# Fitting a minibinder to an MmyB-like ligand-binding domain

The binder covers a surface of strands and adjoining loops on the target, an MmyB-like transcription regulator ligand binding domain-containing protein from Streptomyces sp. MUSC 14. Much of this surface is nonpolar, with threonines and arginines among the polar exceptions.

Target sequence: MRMAPSANSRYDVLAWNRPYRLMWPRFIERGELNLLCEVFLVPPCCNTMENRDTELPALVATFRAAYARHLKEPAWTGLVRRLSAASPEFAALWAAQDVALPVTREFRTYGNPAVGQVVYRCTTLAVTATPETCINVYTPADDVSRERVAWLLAHPGEIPAPAHTR

Starting design, a helical minibinder of 81 residues: MSVKEEFEKEIEKTPKEKLNKLFEKFEDYFDMGEGLEEFFKKLTKEEKKEILEQLFDVIVDDLGIDPEELRKKSEDFLKSL

The predicted pose of the binder on its target:
Amino acid sequence: MRMAPSANSRYDVLAWNRPYRLMWPRFIERGELNLLCEVFLVPPCCNTMENRDTELPALVATFRAAYARHLKEPAWTGLVRRLSAASPEFAALWAAQDVALPVTREFRTYGNPAVGQVVYRCTTLAVTATPETCINVYTPADDVSRERVAWLLAHPGEIPAPAHTR
Amino acid sequence: MSVKEEFEKEIEKTPKEKLNKLFEKFEDYFDMGEGLEEFFKKLTKEEKKEILEQLFDVIVDDLGIDPEELRKKSEDFLKSL
């Protein structure tokens, strides 16, 4: 089982498949559909990214590289303003002014309330002619993650409430 | 010519409507069900080609599918349309 969301360089999720919806049902339900807002503004009990110390600085640096191409666009400046005002963590990383190129293959670890920890190999499928849009493919990186993701597919009605509401 | 290059040549000569169907077939490797077909349909043929060529690599490299098997199945499927 593999997940394949499409996203743009502002980290808006534009489309997704069934495994993606089953892995992150609350992200879909919230409807914001922006990965920066998800990782910086969602409370820790609902925040699924587990390797934040390495992932968040890289994420902000990659976003800053894209932001440089969109400096006067209200959707971009508004997003930065909102994140900076609402998240001291984002504000600190943004103030560091780091810039990085996107990584096309990486490993990420996420928590899921139904199955626990899942490790994904992440591959970004880019369109050379229109680089502002991509498809991100997440494949389970080991046998345990593969079994946990297979369980989610087989039990679509058993997605538990967030920990803070159980 | 490599297996991947043979696949790329097949995709290049394939009409965009048939590429939509091939994408649906590649989605079977990812258990997609729904969600991405309408996104893919809106892509230009060049964009569809680039996505399918990269998906070929993911299916081979990350899922361990034999590249000649994938190429052959893709060719046979396209011919059946």
């Amino acid at each position: 089982m593999r997940m394949a969301p499409s996203a743009n360089s502002r980290y808006d999720v534009l489309a997704w498949n069934r495994p993606y919806r089953l892995m992150w049902p609350r992200f879909i339900e919230r409807g914001e559909l922006n990965l920066l807002c998800e990782v910086f503004l969602v409370p820790p009990c609902c925040n699924t990214m587990e390797n934040r110390d390495t992932e968040l600085p890289a994420l902000v640096a990659t976003f800053r590289a894209a932001y440089a191409r969109h400096l006067k666009e209200p959707a971009w400046t508004g997003l930065v303003r909102r994140l900076s005002a609402a998240s001291p963590e984002f504000a600190a990383l943004w103030a560091a002014q780091d810039v990085a190129l996107p990584v096309t293959r990486e490993f990420r670890t996420y928590g899921n309330p139904a199955v626990g920890q899942v490790v994904y190999r992440c591959t970004t499928l880019a369109v050379t002619a229109t680089p502002e849009t991509c498809i991100n493919v997440y494949t389970p990186a080991d046998d345990v993650s593969r079994e946990r993701v297979a369980w989610l597919l087989a039990h679509p009605g058993e997605i538990p409430a967030p920990a803070h509401t159980r | 010519m490599s297996v991947k290059e043979e696949f790329e040549k097949e995709i290049e000569k394939t009409p965009k409507e048939k590429l939509n169907k091939l994408f649906e077939k590649f989605e079977d490797y990812f258990d997609m069900g729904e969600g991405l077909e309408e996104f893919f349909k809106k892509l230009t043929k060049e964009e569809k080609k680039e996505i399918l060529e990269q998906l070929f690599d993911v299916i081979v490299d990350d899922l361990g599918i034999d590249p000649e098997e994938l190429r052959k199945k893709s060719e046979d499927f396209l011919k059946s349309l």

Every structure and binding outcome here is computed, not measured. Each step alters the working design, the best so far, and is compared with it. Target residues are always identified as such; all others are the binder's.

## The connecting loop and helices 2 and 4

Q: Are E34Q and Q54M together predicted to improve on the starting design?

A: No, they are a predicted setback. Loop residue E34 only grazes the target, while Q54 in helix 4 rests on target L125 and hydrogen-bonds to the backbone of target A126. Methionine lacks glutamine's amide, which may matter, but the variant's placement is uncertain and neither change is isolated.

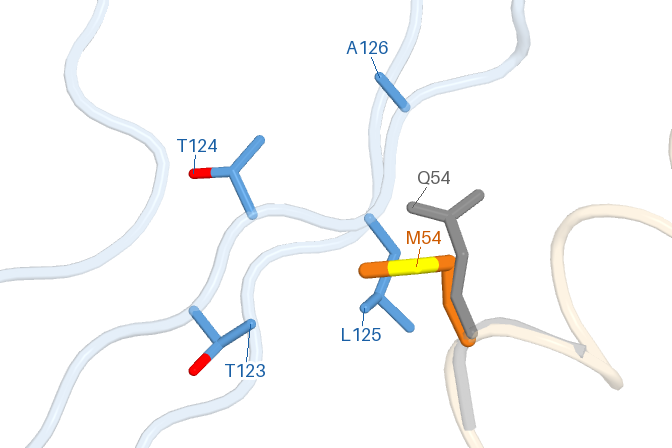
Q54M overlaid on the earlier pose near target L125 and A126, with the old side chain gray, the new one orange and target residues blue. The close-ups each come from a single predicted structure, whose polar contacts are dashed; the text goes by what most predictions agree on, which may be fewer bonds.

Q: Should F30I with D62Q be considered a gain-of-binding variant?

A: Yes, the predicted gain is large, and both changes carry forward. In helix 2, I30 keeps phenylalanine's packing and a backbone hydrogen bond with target R2, while M32 takes over the contact with target V137. In helix 4, position 62 trades a salt bridge with target R105 for hydrogen bonds to target R2, T123 and T139. An amide can both donate and accept such bonds, which may suit this patch, though the credit cannot be divided between the changes.

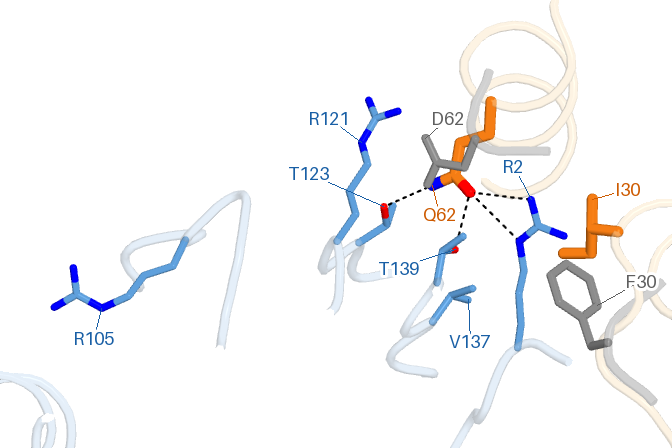
F30I and D62Q with target R2, R105, T123, V137 and T139.

Q: Is binding lost with I30V?

A: Yes, predicted binding declines sharply. Valine keeps the backbone hydrogen bond to target R2 but no longer lies against it, probably because it is one carbon smaller. Q62 also loses its bond to that arginine, and I51 leaves target L125.

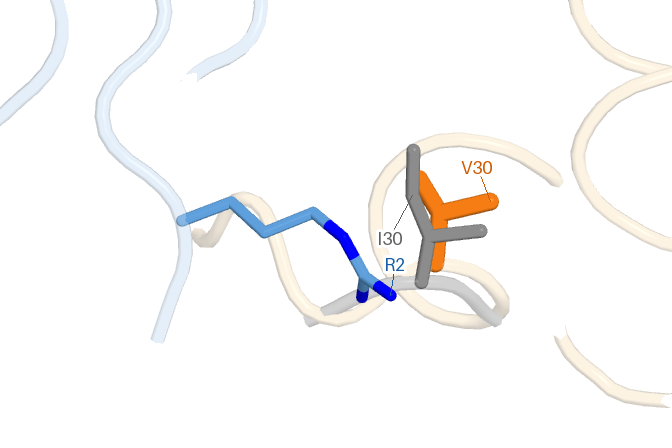
I30V beside target R2.

Q: Does E34S raise, lower or preserve binding?

A: It lowers predicted binding greatly. E34 merely brushes target N17 and R18, and the serine variant cannot be placed reliably, so the contacts do not explain the result.

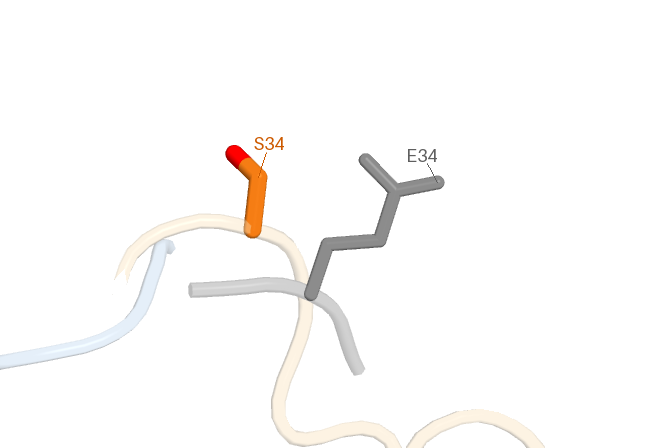
E34S, with no target residue near enough to draw.

Q: What is the verdict on E27F: a help, a hindrance or neither?

A: A help to predicted binding, so it joins the working design. E27 in helix 2 has no lasting target contact, whereas phenylalanine settles against target A4. The ring plausibly covers more nonpolar surface, even though M32 gives up its contact with that alanine.

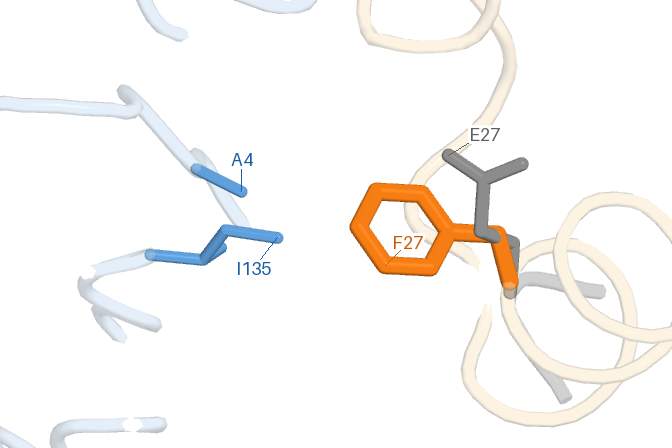
E27F with target A4 and I135.

## Around the nonpolar strands

Q: Is binding gained or reduced with E47A?

A: Reduced, according to the prediction. E47 in helix 4 lies against target V127 and A129, which alanine hardly reaches. E50 gains a hydrogen bond to the backbone of target A129, but I51 loses target L125. Glutamate's carbon stem may provide useful packing.

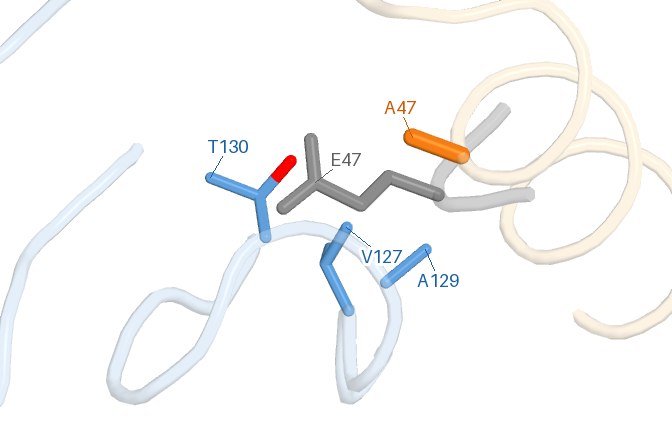
E47A with target V127, A129 and T130.

Q: Is F27N predicted to improve on the working design?

A: No, it is predicted to be far worse. The small, polar asparagine fails to hold the ring's contact with target A4. Among other shifts, M32 returns to that alanine, while F23 loses target I135 and F39 loses target L14. This suggests that F27 also supports the neighbouring aromatic packing.

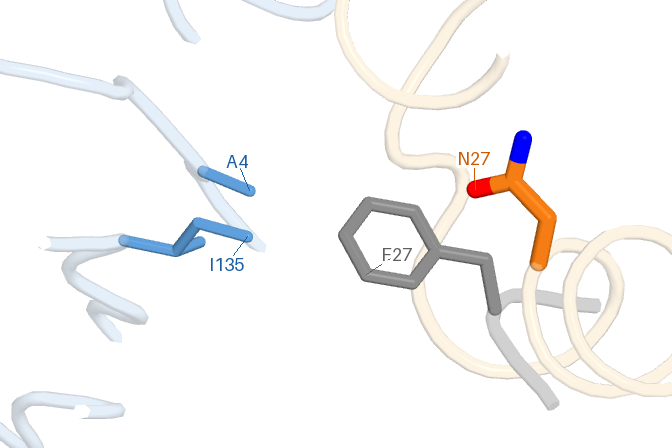
F27N with target A4 and I135.

Q: Does M32H count as a gain-of-binding variant?

A: No, it loses much predicted binding. Loop residue M32 nestles against target R2 and V137, and its backbone hydrogen-bonds to target N17. A rigid, more polar ring may fit poorly here, although the variant has no dependable structure to confirm this.

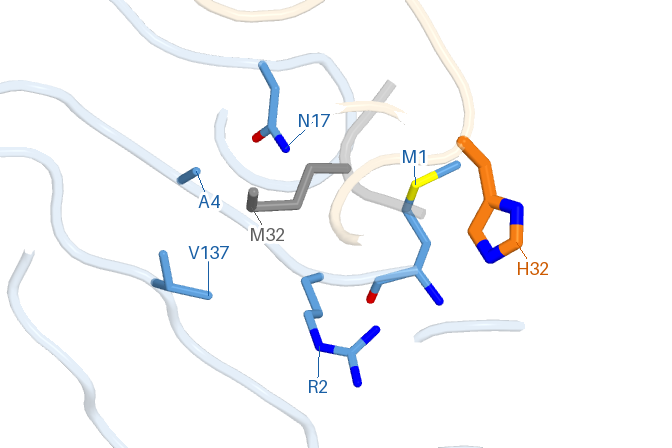
M32H overlaid on the earlier pose near target R2, N17 and V137.

Q: Is binding lost with F39V and L55Q together?

A: Yes, modelled binding falls steeply. F39 in helix 3 spans target S6, L14, A15 and I135, and L55 in helix 4 meets target L125. Shrinking one and making the other polar probably weakens hydrophobic packing, but the new arrangement is unclear and neither change can be blamed alone.

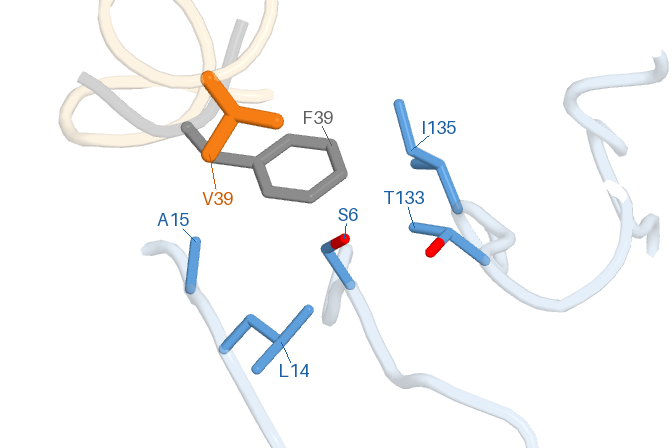
F39V with target S6, L14, A15 and I135.

## Helix 4 along the target strand

Q: Does E47S raise, lower or preserve binding?

A: It lowers predicted binding. Like alanine, serine only skims target V127 and A129, so it seems too short to replace glutamate. F23, F39 and I51 each lose some packing, although Q62 gains a hydrogen bond to target T123.

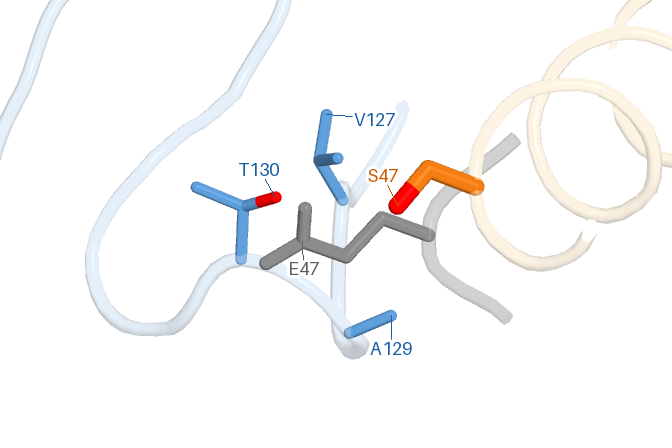
E47S with target V127, A129 and T130.

Q: Is E47R a help, a hindrance or neither?

A: A major hindrance in the prediction. Glutamate rests on target V127 and A129, while the arginine variant finds no convincing placement. Length alone is apparently insufficient, and the reversed charge or added bulk may be at fault.

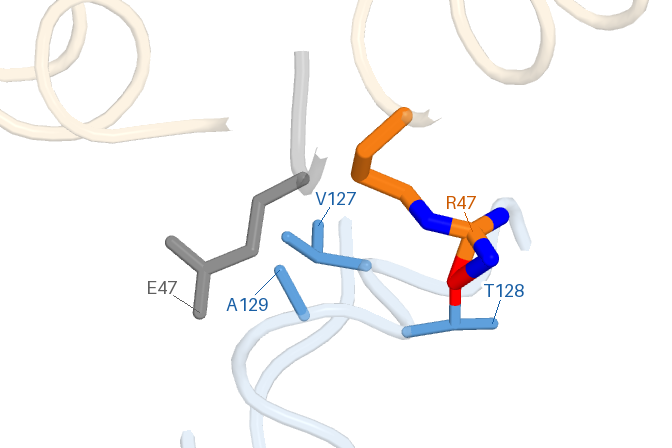
E47R with target V127, T128 and A129.

Q: Is binding gained or reduced with Q54F?

A: Predicted binding is greatly reduced. Q54 fits against target L125 and A126 and hydrogen-bonds to the latter's backbone, a bond phenylalanine cannot make. The new contacts are uncertain, but this and the earlier step containing Q54M are both consistent with a need for the amide.

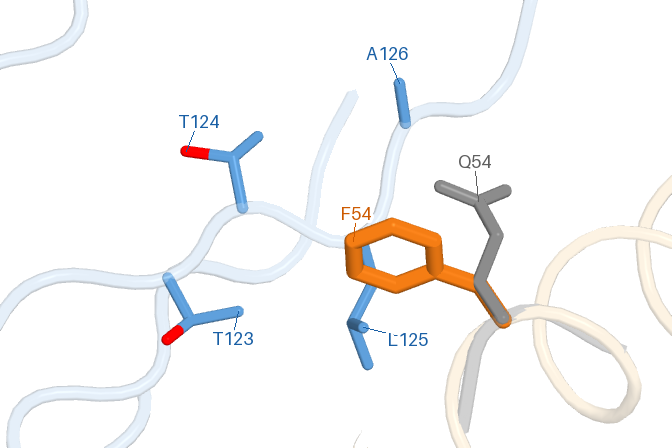
Q54F overlaid on the earlier pose near target L125 and A126.

## The target's N-terminus and nearby strands

Q: Is I30M predicted to be an improvement?

A: Yes, predicted binding improves, and M30 enters the working design. Methionine retains the packing and backbone hydrogen bond with target R2. Meanwhile L36 reaches target N17 and Q62 bonds to target T123, so the flexible, unbranched chain may let the surrounding interface settle.

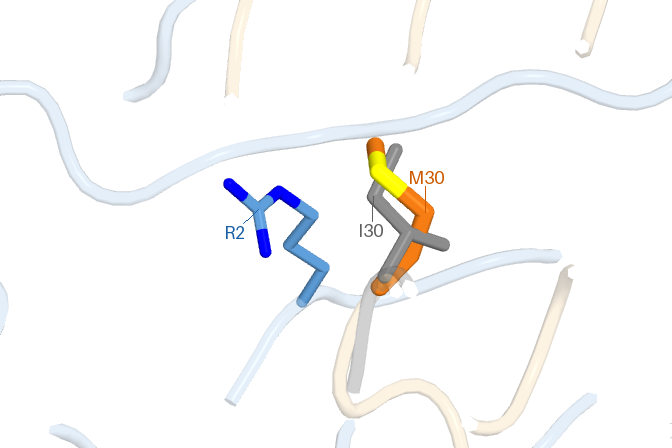
I30M beside target R2.

Q: Should M30I with I51L be considered a gain-of-binding variant?

A: No, the predicted loss is large. Both positions keep their partners, which for position 51 in helix 4 are target L125, V127 and I135. However, F27 loses target A4 and L36 loses target N17. Undoing the previous gain probably explains part of the drop, and leucine's different branching may add to it.

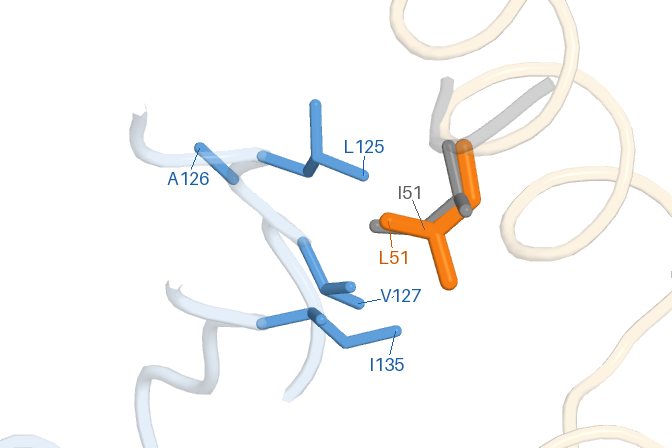
I51L with target L125, V127 and I135.

Q: Is binding lost with M32L?

A: No, predicted binding is roughly preserved, and the working design keeps M32. Leucine likewise touches target R2 and V137 and keeps the backbone hydrogen bond to target N17. Unlike histidine, it offers similar nonpolar bulk, which appears sufficient.

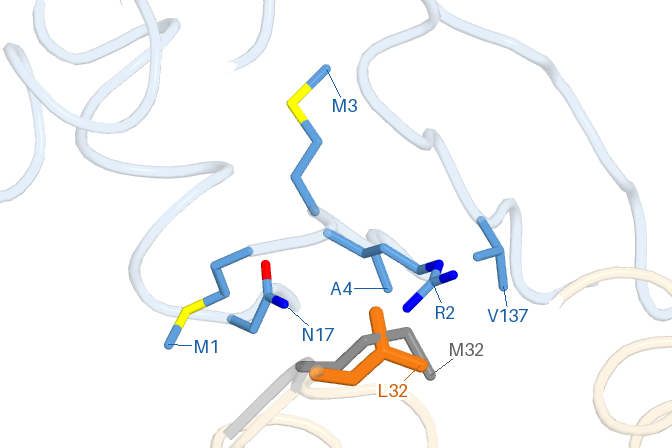
M32L with target R2, N17 and V137.

Q: Does F23L raise, lower or preserve binding?

A: It lowers computed binding substantially. F23 in helix 2 reaches target I135, whereas leucine makes no consistent contact. E34 gains a backbone hydrogen bond with target R18, but F27 and L36 lose packing, suggesting that the ring helps position its neighbours.

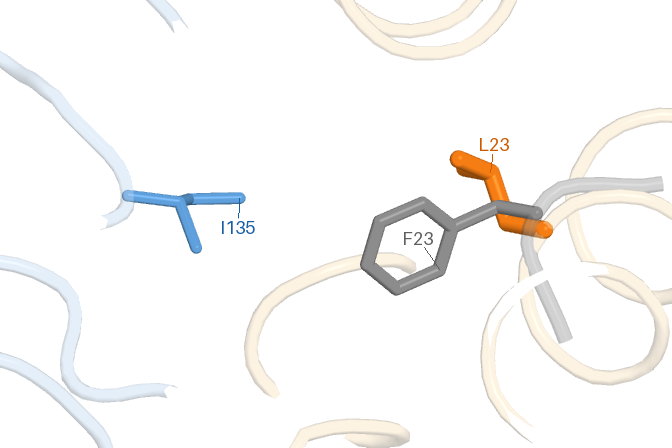
F23L beside target I135.

Q: What is the verdict on D31E: a help, a hindrance or neither?

A: Neither, really: predicted binding is about equal, so D31 stays. This loop position exchanges packing against target M1 for a hydrogen bond between their backbones. The charge is unchanged, and the extra length seems to matter little.

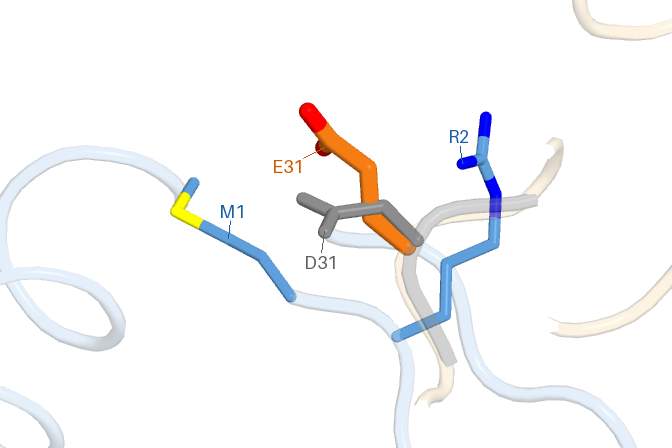
D31E with target M1 and R2.

## The whole interface

The best design carries E27F, F30M and D62Q. It is predicted to bind far better than the start, and its interface is modelled with confidence.

Final sequence: MSVKEEFEKEIEKTPKEKLNKLFEKFFDYMDMGEGLEEFFKKLTKEEKKEILEQLFDVIVDQLGIDPEELRKKSEDFLKSL

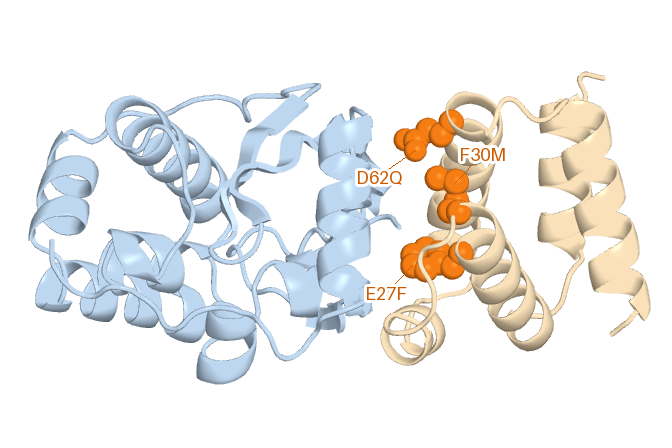
The final complex, with the target pale blue, the binder pale orange and the side chains changed by E27F, F30M and D62Q as orange spheres.

The predictions favor hydrophobic cover around target A4 and I135, with phenylalanine at binder positions 23 and 27. They also support keeping F39, I51 and L55, though that evidence comes from paired changes. Beside target R2, they favor methionine at 30 and either methionine or leucine at 32, while 31 accepts either acidic residue.

Among polar residues, they favor Q54 against the target backbone and probably Q62 near target R2, T123 and T139. Glutamate is preferred at 47 and, for unexplained reasons, at 34. The changes to avoid are those that shrink the aromatic residues, shorten position 30, make the hydrophobic contacts polar, remove the amide at 54, or put a small side chain or arginine at 47.